Interviewer: The target is an HPF/RaiA family ribosome-associated protein from Lysobacter: MPYTPEQIEAEFQRLSATLARVQARAGRGLDYELERRLDAHRRTLSDMVGADGAVLVLDTVNAGKQAMGQERPGDYLAAMETSRRTLALVLRRLRHRAEAA

The starting antibody Fv is: VH: DVQLQESGPSLVKPSQTLSLTCSVTGDYNEFTPISWIRKFPGNRLEYMGYVVDDLYPFYNPSLKSRISITRDTSKNQYYLDLNSVTTEDTATYYCANAQYDYWGQGTLVTVSA VL: DIVLTQSPATLSVTPGNSVSLSCRASQSISDLLHWYQQKSHESPRLLIKYASTLVSGIPSRFSGSGSGTDFTLSINSVETEDFGMYFCQQLSGFPRTFGGGTKLEIK

This is the structural model for those sequences.
């Protein structure tokens, strides 16, 4: 079942909002609810973007989880943001290709 | 169907740069991440990193200072450069797609004086 | 790094019998585990993704189960082409890591 570009963008924005909360709480220890939300985002967005995009979704979620558990989360936060931005670029390019067709 | 094939030298001297090419043919999507994985003697596998198209690559932290993974968009080829190699970098090197359901045949690289 | 411990290191089986291979993670990895088969002089072959999803084209005698830290690959009625190395891989932690493998050999 295909997903619309609008549905994919909405889920990406929900993931981004959860990651903003992760950044605000980084270094304060594990937060079970945020981990649960990240896992739900991973499953949903990975299904929407297909197997190739799922690698970036996975790495973004994993970096976020690691940032919560570390006293010095800076490297994980940087990895999280890099992966999120790369995913955003991939999604934009996929949308652009679909519109040109 | 996607086909991947590694190519490059089979012997590299210590302190040099190991350079490998992954050639991708078939039903290829430029947004497919291409990963590099190596297998050491003794059956230990190590994930090295990946790149998506010509975008920012992602590296195993243990290799971060020595590794470069890039893509030539005009030739549908991906490159692995590993700097300052030692005999501990002797391994069979593979490239694979994002889902790991297509792997190259692997290429053995021996690092020896 | 997340450590994956595979057991047993070697498993001898007569064709036609069923086996289970274990992979245990050093911390919870949810369902983020893949299983591979690798025969001598061949590339790894993905069998199971996300703990339990059988890859298209893989025989149905292969199945995967588990979540969290304990995972199992099961092979119903082992065939002669199933002998070789089996590896698990986790995709939850950075970097991704592999288990040390289980060798499945003829008894």
């Amino acid at each position: 079942m295909p997903y619309t570009p609008e549905q994919i963008e909405a889920e990406f924005q929900r993931l981004s909002a959860t990651l903003a909360r992760v950044q605000a709480r980084a270094g304060r220890g594990l937060d079970y609810e945020l981990e649960r939300r990240l896992d739900a985002h991973r499953r949903t967005l990975s299904d929407m973007v297909g197997a190739d995009g799922a690698v970036l979704v996975l790495d973004t979620v994993n970096a976020g989880k690691q940032a919560m558990g570390q006293e010095r989360p800076g490297d994980y936060l940087a990895a999280m943001e890099t992966s999120r931005r790369t995913l955003a670029l991939v999604l934009r390019r996929l949308r652009h290709r679909a519109e040109a067709a | 169907d996607v086909q991947l094939q590694e190519s490059g030298p089979s012997l590299v001297k210590p302190s040099q740069t190991l350079s490998l090419t992954c050639s991708v043919t078939g039903d290829y999507n430029e947004f497919t991440p291409i990963s590099w994985i190596r297998k050491f003697p003794g059956n230990r596998l190590e994930y090295m990193g990946y790149v998506v198209d010509d975008l920012y690559p992602f590296y195993n932290p243990s290799l971060k200072s020595r590794i470069s993974i890039t893509r030539d968009t005009s030739k549908n080829q991906y490159y692995l450069d590993l700097n300052s190699v030692t005999t501990e970098d002797t391994a069979t090197y593979y490239c694979a797609n994002a889902q790991y359901d297509y792997w190259g045949q692997g290429t053995l690289v021996t690092v020896s004086a | 790094d997340i450590v994956l411990t595979q057991s047993p290191a070697t498993l001898s089986v007569t064709p036609g019998n069923s086996v289970s291979l274990s992979c245990r993670a050093s911390q919870s990895i949810s369902d983020l585990l893949h299983w591979y088969q690798q025969k001598s002089h061949e590339s790894p072959r993905l069998l199971i993704k996300y703990a339990s999803t059988l890859v298209s084209g893989i025989p149905s005698r292969f199945s995967g189960s588990g979540s969290g830290t304990d995972f199992t690959l099961s092979i119903n009625s082992v065939e002669t082409e199933d002998f070789g190395m089996y590896f698990c891989q986790q995709l939850s932690g950075f970097p991704r890591t592999f288990g040390g493998g289980t060798k499945l050999e003829i008894k």

Every structure and outcome here is a model's prediction, and no binding has been measured.

Numbering each chain sequentially, what comes of heavy alanine 98 to glycine?

Designer: Ala98 only grazes the target's Asp52 and Val55. Predicted binding is stronger with glycine, so this becomes the template. Gly98 just brushes Val55; losing the methyl may let the loop settle more comfortably.

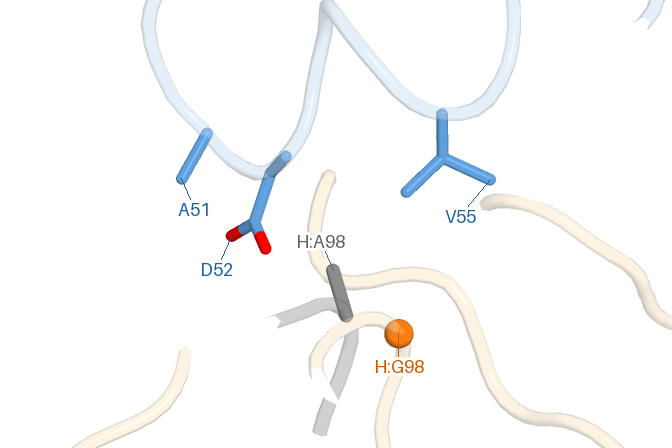
Heavy alanine 98 to glycine near target Ala51, Asp52 and Val55, with old side chains gray, new ones orange and target residues blue. The close-ups each come from a single predicted structure, whose polar contacts are dashed; a bond that most other predictions lack is treated as absent in the text.

Interviewer: What about heavy phenylalanine 31 to tyrosine and glycine 98 to leucine, with light leucine 91 to threonine?

Designer: Phe31 lies against target Arg93, Leu94 and Arg97. Gly98 brushes target Val55, and Leu91 meets target Leu58, its backbone hydrogen-bonding to Asn62. The variant ranks worse. Tyr31 keeps its partners, but Leu98 finds none and Thr91 loses Leu58, possibly part of the cost.

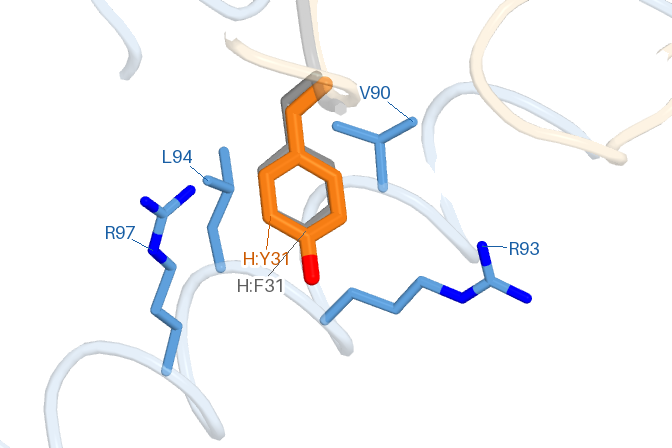
Heavy phenylalanine 31 to tyrosine beside target Val90, Arg93, Leu94 and Arg97.

Interviewer: Heavy tyrosine 50 to tryptophan, with light leucine 91 to valine?

Designer: Tyr50 rests on target Val55, Leu56 and Asp59, hydrogen-bonding to the last, while Leu91 covers target Leu58. This pair is far less likely to bind, by the model, which cannot place it reliably. Tryptophan's bulk and missing hydroxyl may contribute.

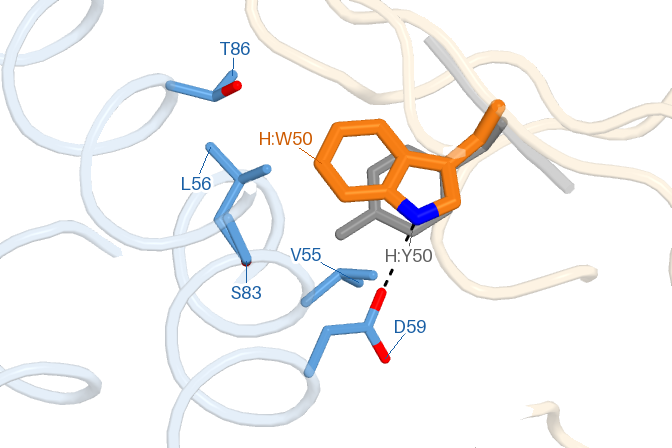
Heavy tyrosine 50 to tryptophan among target Val55, Leu56, Asp59, Ser83 and Thr86.

Interviewer: And heavy tyrosine 56 to phenylalanine?

Designer: Tyr56 skims target Thr82 and Thr86. Predicted binding is essentially unchanged, and the template keeps tyrosine. Phenylalanine skims the same residues, suggesting the hydroxyl adds little.

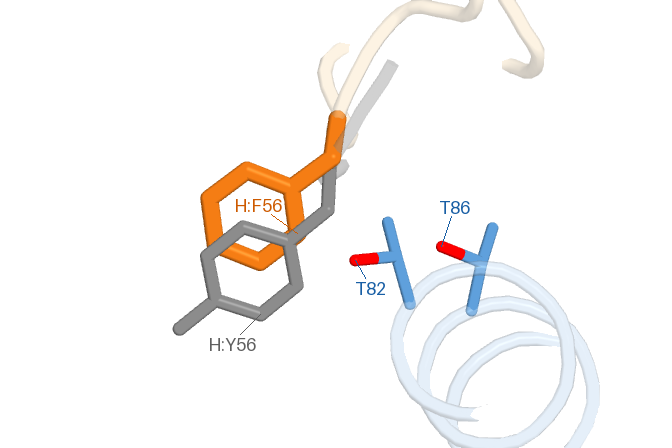
Heavy tyrosine 56 to phenylalanine near target Thr82 and Thr86.

Interviewer: Take heavy threonine 32 to isoleucine and proline 33 to arginine, plus light phenylalanine 94 to threonine.

Designer: Thr32 hydrogen-bonds to target Asp52, and Pro33 sits against Asp52 and Val55. Phe94 contacts target Tyr76 and Ala79, with a backbone bond to Gln66. The combination is computed to be very unfavorable, leaving no trustworthy pose. It removes a hydroxyl, a rigid proline and an aromatic ring, and any could matter.

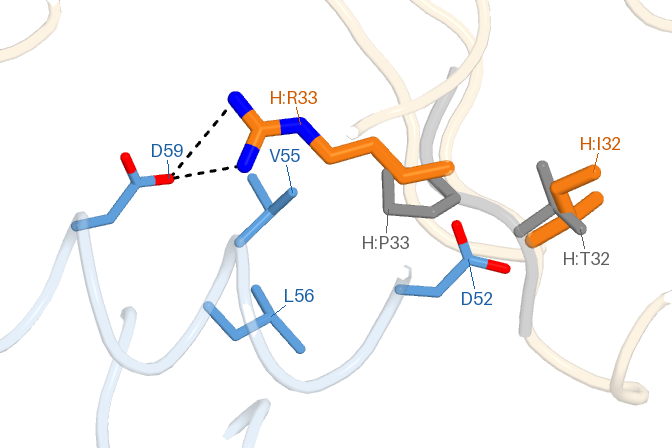
Heavy threonine 32 to isoleucine and proline 33 to arginine near target Asp52, Val55, Leu56 and Asp59.

Interviewer: How do heavy asparagine 29 to threonine and light serine 92 to alanine fare?

Designer: Asn29 has no lasting target contact, and Ser92 bonds through its backbone to target Asn62. The variant is predicted to bind better and becomes the template. Ala92 keeps that bond, which needs no hydroxyl, and Thr29 grazes target Asp52. These contacts hardly explain the gain.

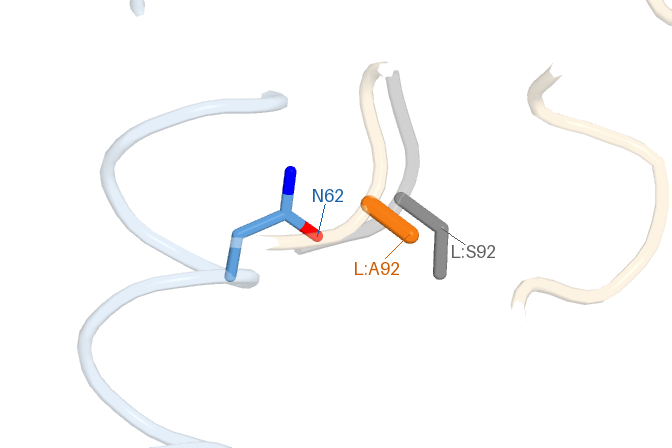
Light serine 92 to alanine beside target Asn62.

Interviewer: What does light leucine 91 to phenylalanine do?

Designer: Leu91 touches target Leu58 and bonds to Asn62. With phenylalanine, predicted binding is weaker. Both contacts survive, so perhaps the flat ring fits less well than leucine's branched chain.

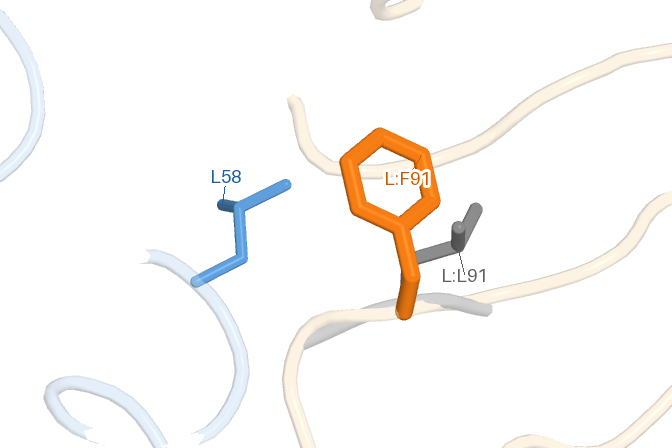
Light leucine 91 to phenylalanine beside target Leu58.

Interviewer: Heavy aspartate 54 to proline and leucine 55 to aspartate?

Designer: Asp54 forms a salt bridge with target Arg93, and Leu55 lies along Thr86, Leu89 and Arg93. The variant ranks about level, so the template stays. Neither new residue holds the target, but heavy Glu30 picks up Arg93 while heavy Val52 and Asp53 reach Thr86, which may compensate.

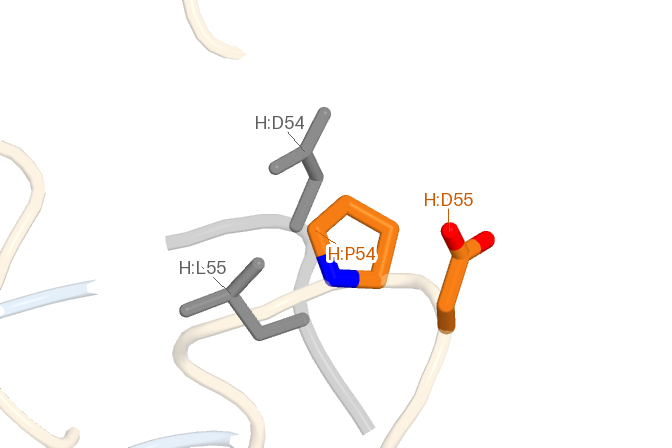
Heavy aspartate 54 to proline and leucine 55 to aspartate, with the old binder laid onto the new pose and no target residue close enough to draw.

Interviewer: Suppose heavy phenylalanine 31 to tyrosine comes with light leucine 91 to valine.

Designer: Phe31 spans target Val90, Arg93, Leu94 and Arg97, and Leu91 meets target Leu58 and Asn62. The pair is predicted to bind worse. Tyr31 loses Arg97, while Val91 retains both partners. A more polar ring or a shorter aliphatic chain could be responsible.

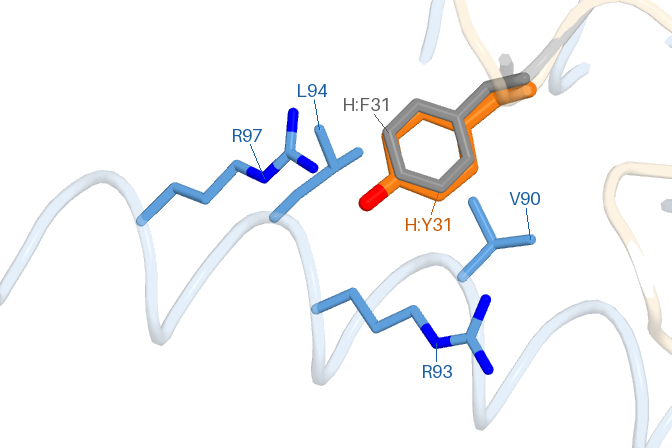
Heavy phenylalanine 31 to tyrosine against target Val90, Arg93, Leu94 and Arg97.

Interviewer: What of heavy valine 52 to threonine, with light leucine 91 to asparagine and glycine 93 to arginine?

Designer: On the target, Val52 contacts Leu56, Leu91 covers Leu58, and Gly93 skims Asn62 and Gln66. Predicted binding is much weaker, and no dependable pose emerges. Polar groups facing two target leucines may be costly, as may arginine's bulk.

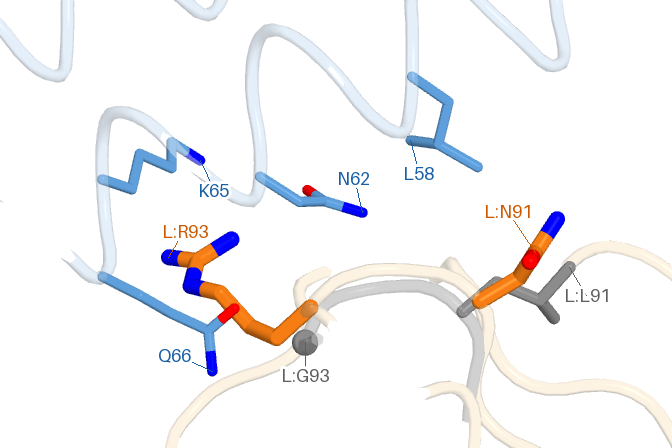
Light leucine 91 to asparagine and glycine 93 to arginine, laid onto the template's pose near target Leu58, Asn62, Lys65 and Gln66.

Interviewer: And heavy valine 52 to leucine, glycine 98 to tyrosine and glutamine 99 to serine?

Designer: Val52 meets target Leu56, Gly98 brushes Val55, and Gln99 rests on Ala51, hydrogen-bonding to its backbone. This ranks far worse, with its placement uncertain. Crowding at heavy 98 is plausible, since glycine outranks even alanine, though the edit isn't isolated.

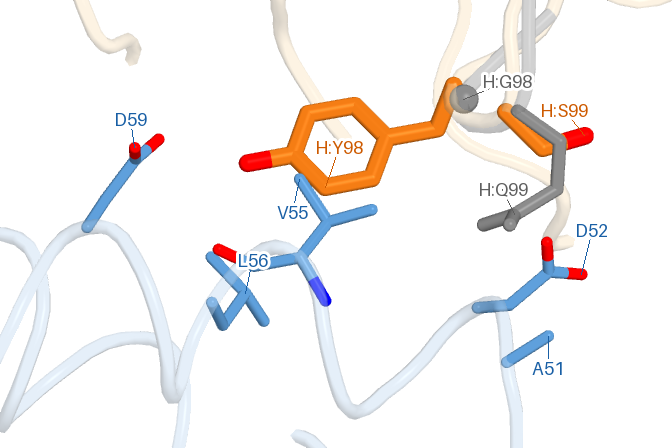
Heavy glycine 98 to tyrosine and glutamine 99 to serine, laid onto the template's pose near target Ala51, Asp52, Val55, Leu56 and Asp59.

Interviewer: Consider heavy tyrosine 50 to leucine with light phenylalanine 94 to asparagine.

Designer: Tyr50 engages target Val55, Leu56 and Asp59; Phe94 engages target Gln66, Tyr76 and Ala79. By the model, the variant is less likely to bind. Leu50 merely grazes Val55 and Asn94 holds nothing steadily. New light-chain contacts with target Arg42 apparently cannot replace the two rings.

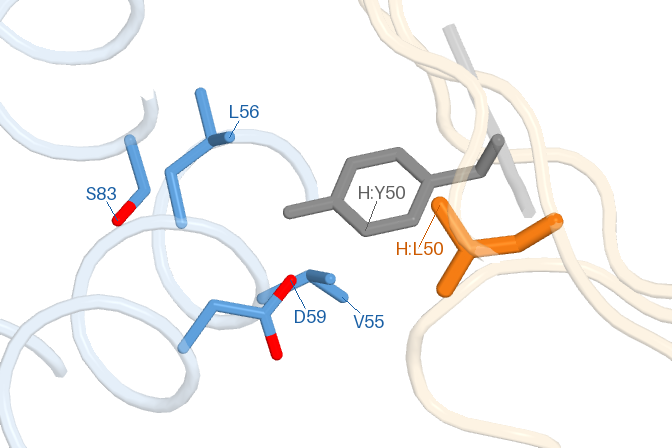
Heavy tyrosine 50 to leucine near target Val55, Leu56, Asp59 and Ser83.

Interviewer: Heavy phenylalanine 31 to tyrosine, with light alanine 92 to serine?

Designer: Phe31 covers target Val90, Arg93, Leu94 and Arg97, and Ala92's backbone bonds to target Asn62. The change is computed to be unfavorable. Yet those contacts persist and Tyr31 adds a hydrogen bond to Arg97, so they don't explain the drop.

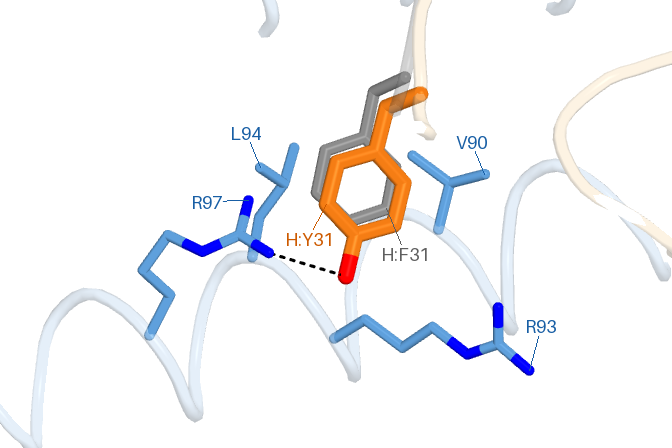
Heavy phenylalanine 31 to tyrosine alongside target Val90, Arg93, Leu94 and Arg97.

Interviewer: What happens with heavy glutamate 30 to glutamine and aspartate 54 to glutamate, plus light leucine 91 to tyrosine?

Designer: Glu30 and Asp54 form salt bridges with target Arg97 and Arg93 respectively, and Leu91 meets target Leu58 and Asn62. The variant is predicted to bind much worse. Glu54 and Tyr91 preserve their contacts, but neutral Gln30 hardly reaches Arg97, and light Leu32 leaves Leu58. Both the lost charge and the larger ring may contribute.

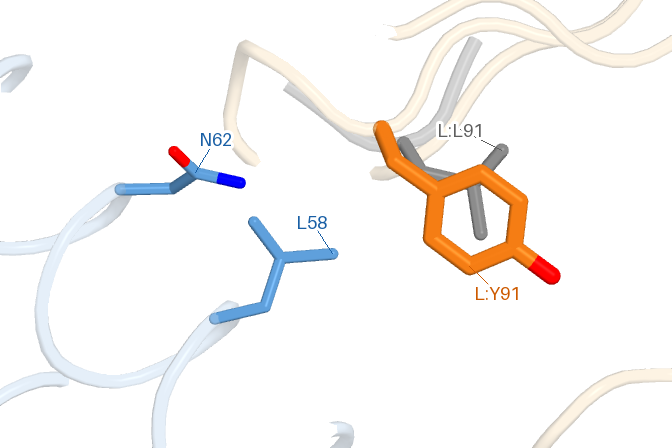
Light leucine 91 to tyrosine beside target Leu58 and Asn62.

Interviewer: Heavy tyrosine 50 to aspartate and tyrosine 56 to phenylalanine?

Designer: Tyr50 lies on target Val55 and Leu56 and bonds to Asp59, while Tyr56 skims Thr82, Thr86 and Leu89. Predicted binding is far weaker, without a credible pose. Phe56 alone is neutral on an earlier template, so suspicion falls on Asp50, which would face the like-charged target Asp59.

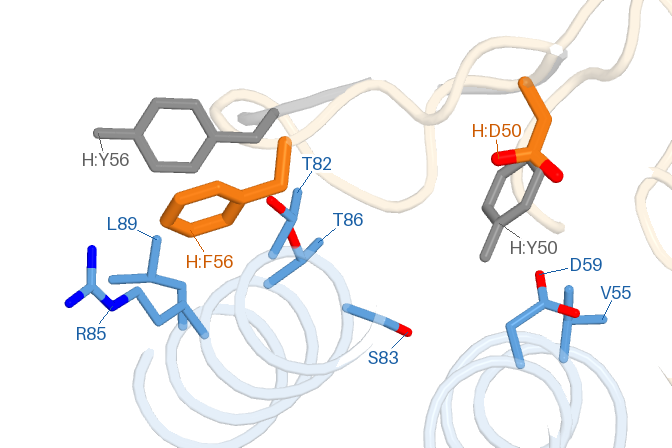
Heavy tyrosine 50 to aspartate and tyrosine 56 to phenylalanine, laid onto the template's pose near target Val55, Asp59, Thr82, Ser83 and Thr86.

Interviewer: And heavy aspartate 54 to serine alone?

Designer: Asp54 pairs with target Arg93. Serine ranks worse. The bridge disappears, and heavy Leu55 leaves target Thr86, Leu89 and Arg93. The Pro54 variant loses these too without penalty, so the cost may depend on how the loop resettles and whether another acid takes up Arg93.

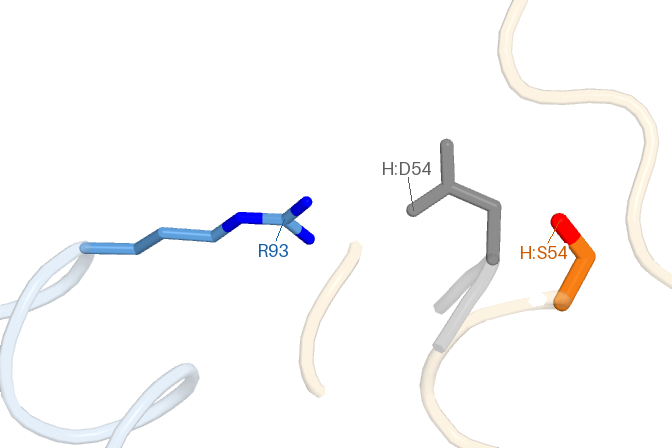
Heavy aspartate 54 to serine near target Arg93.

Interviewer: What about heavy proline 33 to lysine and tyrosine 50 to valine, with light phenylalanine 94 to leucine?

Designer: Pro33 touches target Asp52 and Val55, Tyr50 touches Val55, Leu56 and Asp59, and Phe94 reaches Gln66, Tyr76 and Ala79. The model finds this much less likely to bind and settles on no firm pose. Disturbing three contact points together probably removes too much fit.

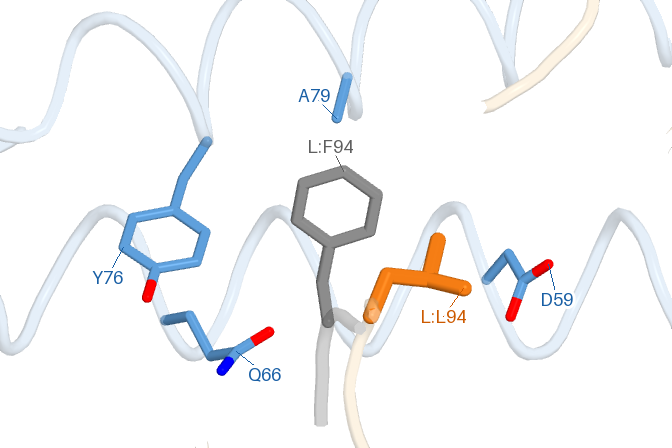
Light phenylalanine 94 to leucine, laid onto the template's pose near target Asp59, Gln66, Tyr76 and Ala79.

Interviewer: How about heavy proline 57 to lysine, glutamine 99 to leucine and aspartate 101 to glutamate?

Designer: Pro57 grazes target Thr82, Gln99 contacts and hydrogen-bonds to Ala51, and Asp101 has no steady partner. Predicted binding is stronger, making this the template. Leu99 covers target Ala51 and Val55, Glu101 brushes Ala51, and Lys57 makes no lasting contact. Heavy Tyr56 settles onto target Leu56, Ser83 and Thr86, though heavy Asp53 loses its bridge to Arg93. Added nonpolar packing may explain the gain, but no edit can be credited alone.

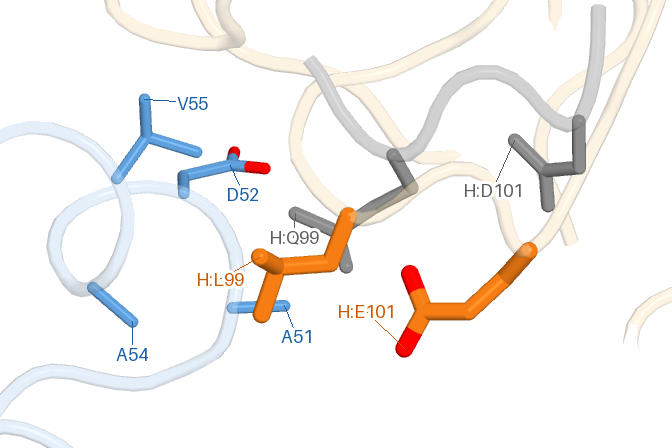
Heavy glutamine 99 to leucine and aspartate 101 to glutamate near target Ala51, Asp52, Ala54 and Val55.

Interviewer: Which design is best overall?

Designer: That one, which ranks far better than the start and has a confidently predicted interface. It carries heavy Thr29, Lys57, Gly98, Leu99 and Glu101, and light Ala92: VH: DVQLQESGPSLVKPSQTLSLTCSVTGDYTEFTPISWIRKFPGNRLEYMGYVVDDLYKFYNPSLKSRISITRDTSKNQYYLDLNSVTTEDTATYYCANGLYEYWGQGTLVTVSA VL: DIVLTQSPATLSVTPGNSVSLSCRASQSISDLLHWYQQKSHESPRLLIKYASTLVSGIPSRFSGSGSGTDFTLSINSVETEDFGMYFCQQLAGFPRTFGGGTKLEIK

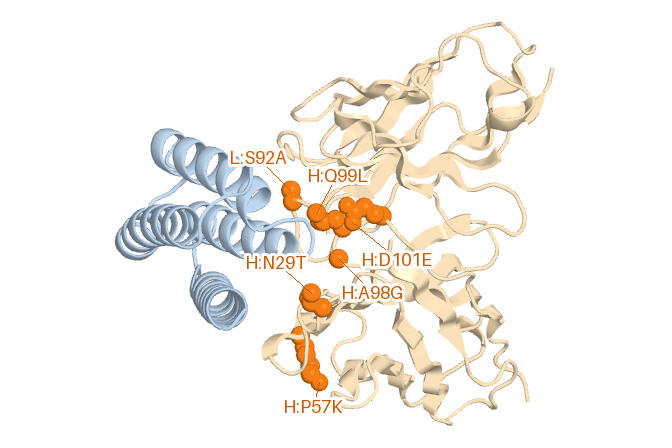
The final complex, with the target pale blue, the binder pale orange and side chains that differ from the start as orange spheres.

Interviewer: What does this target want from a binder?

Designer: The predictions favor nonpolar cover for its helical face: heavy Pro33, Val52 and Leu99 over target Val55 and Leu56, heavy Phe31 over Val90 and Leu94, and light Leu91 on Leu58. They favor rings at heavy 50 and 56 and at light 94, which ends up against target Asp59, Asn62, Ala63 and Gln66.

Polar partners complete the modelled fit. Heavy Tyr50 and light Arg96 hold target Asp59, heavy Thr32 bonds to Asp52, heavy Glu30 pairs with Arg97, and light Asp31 pairs with Arg42 and Arg43.

The predictions favor glycine at heavy 98, and lean against tyrosine at heavy 31, serine alone at heavy 54, and replacing heavy Pro33, heavy Tyr50, light Leu91 or light Phe94. Most of those warnings come from combined edits, so each position's share is uncertain.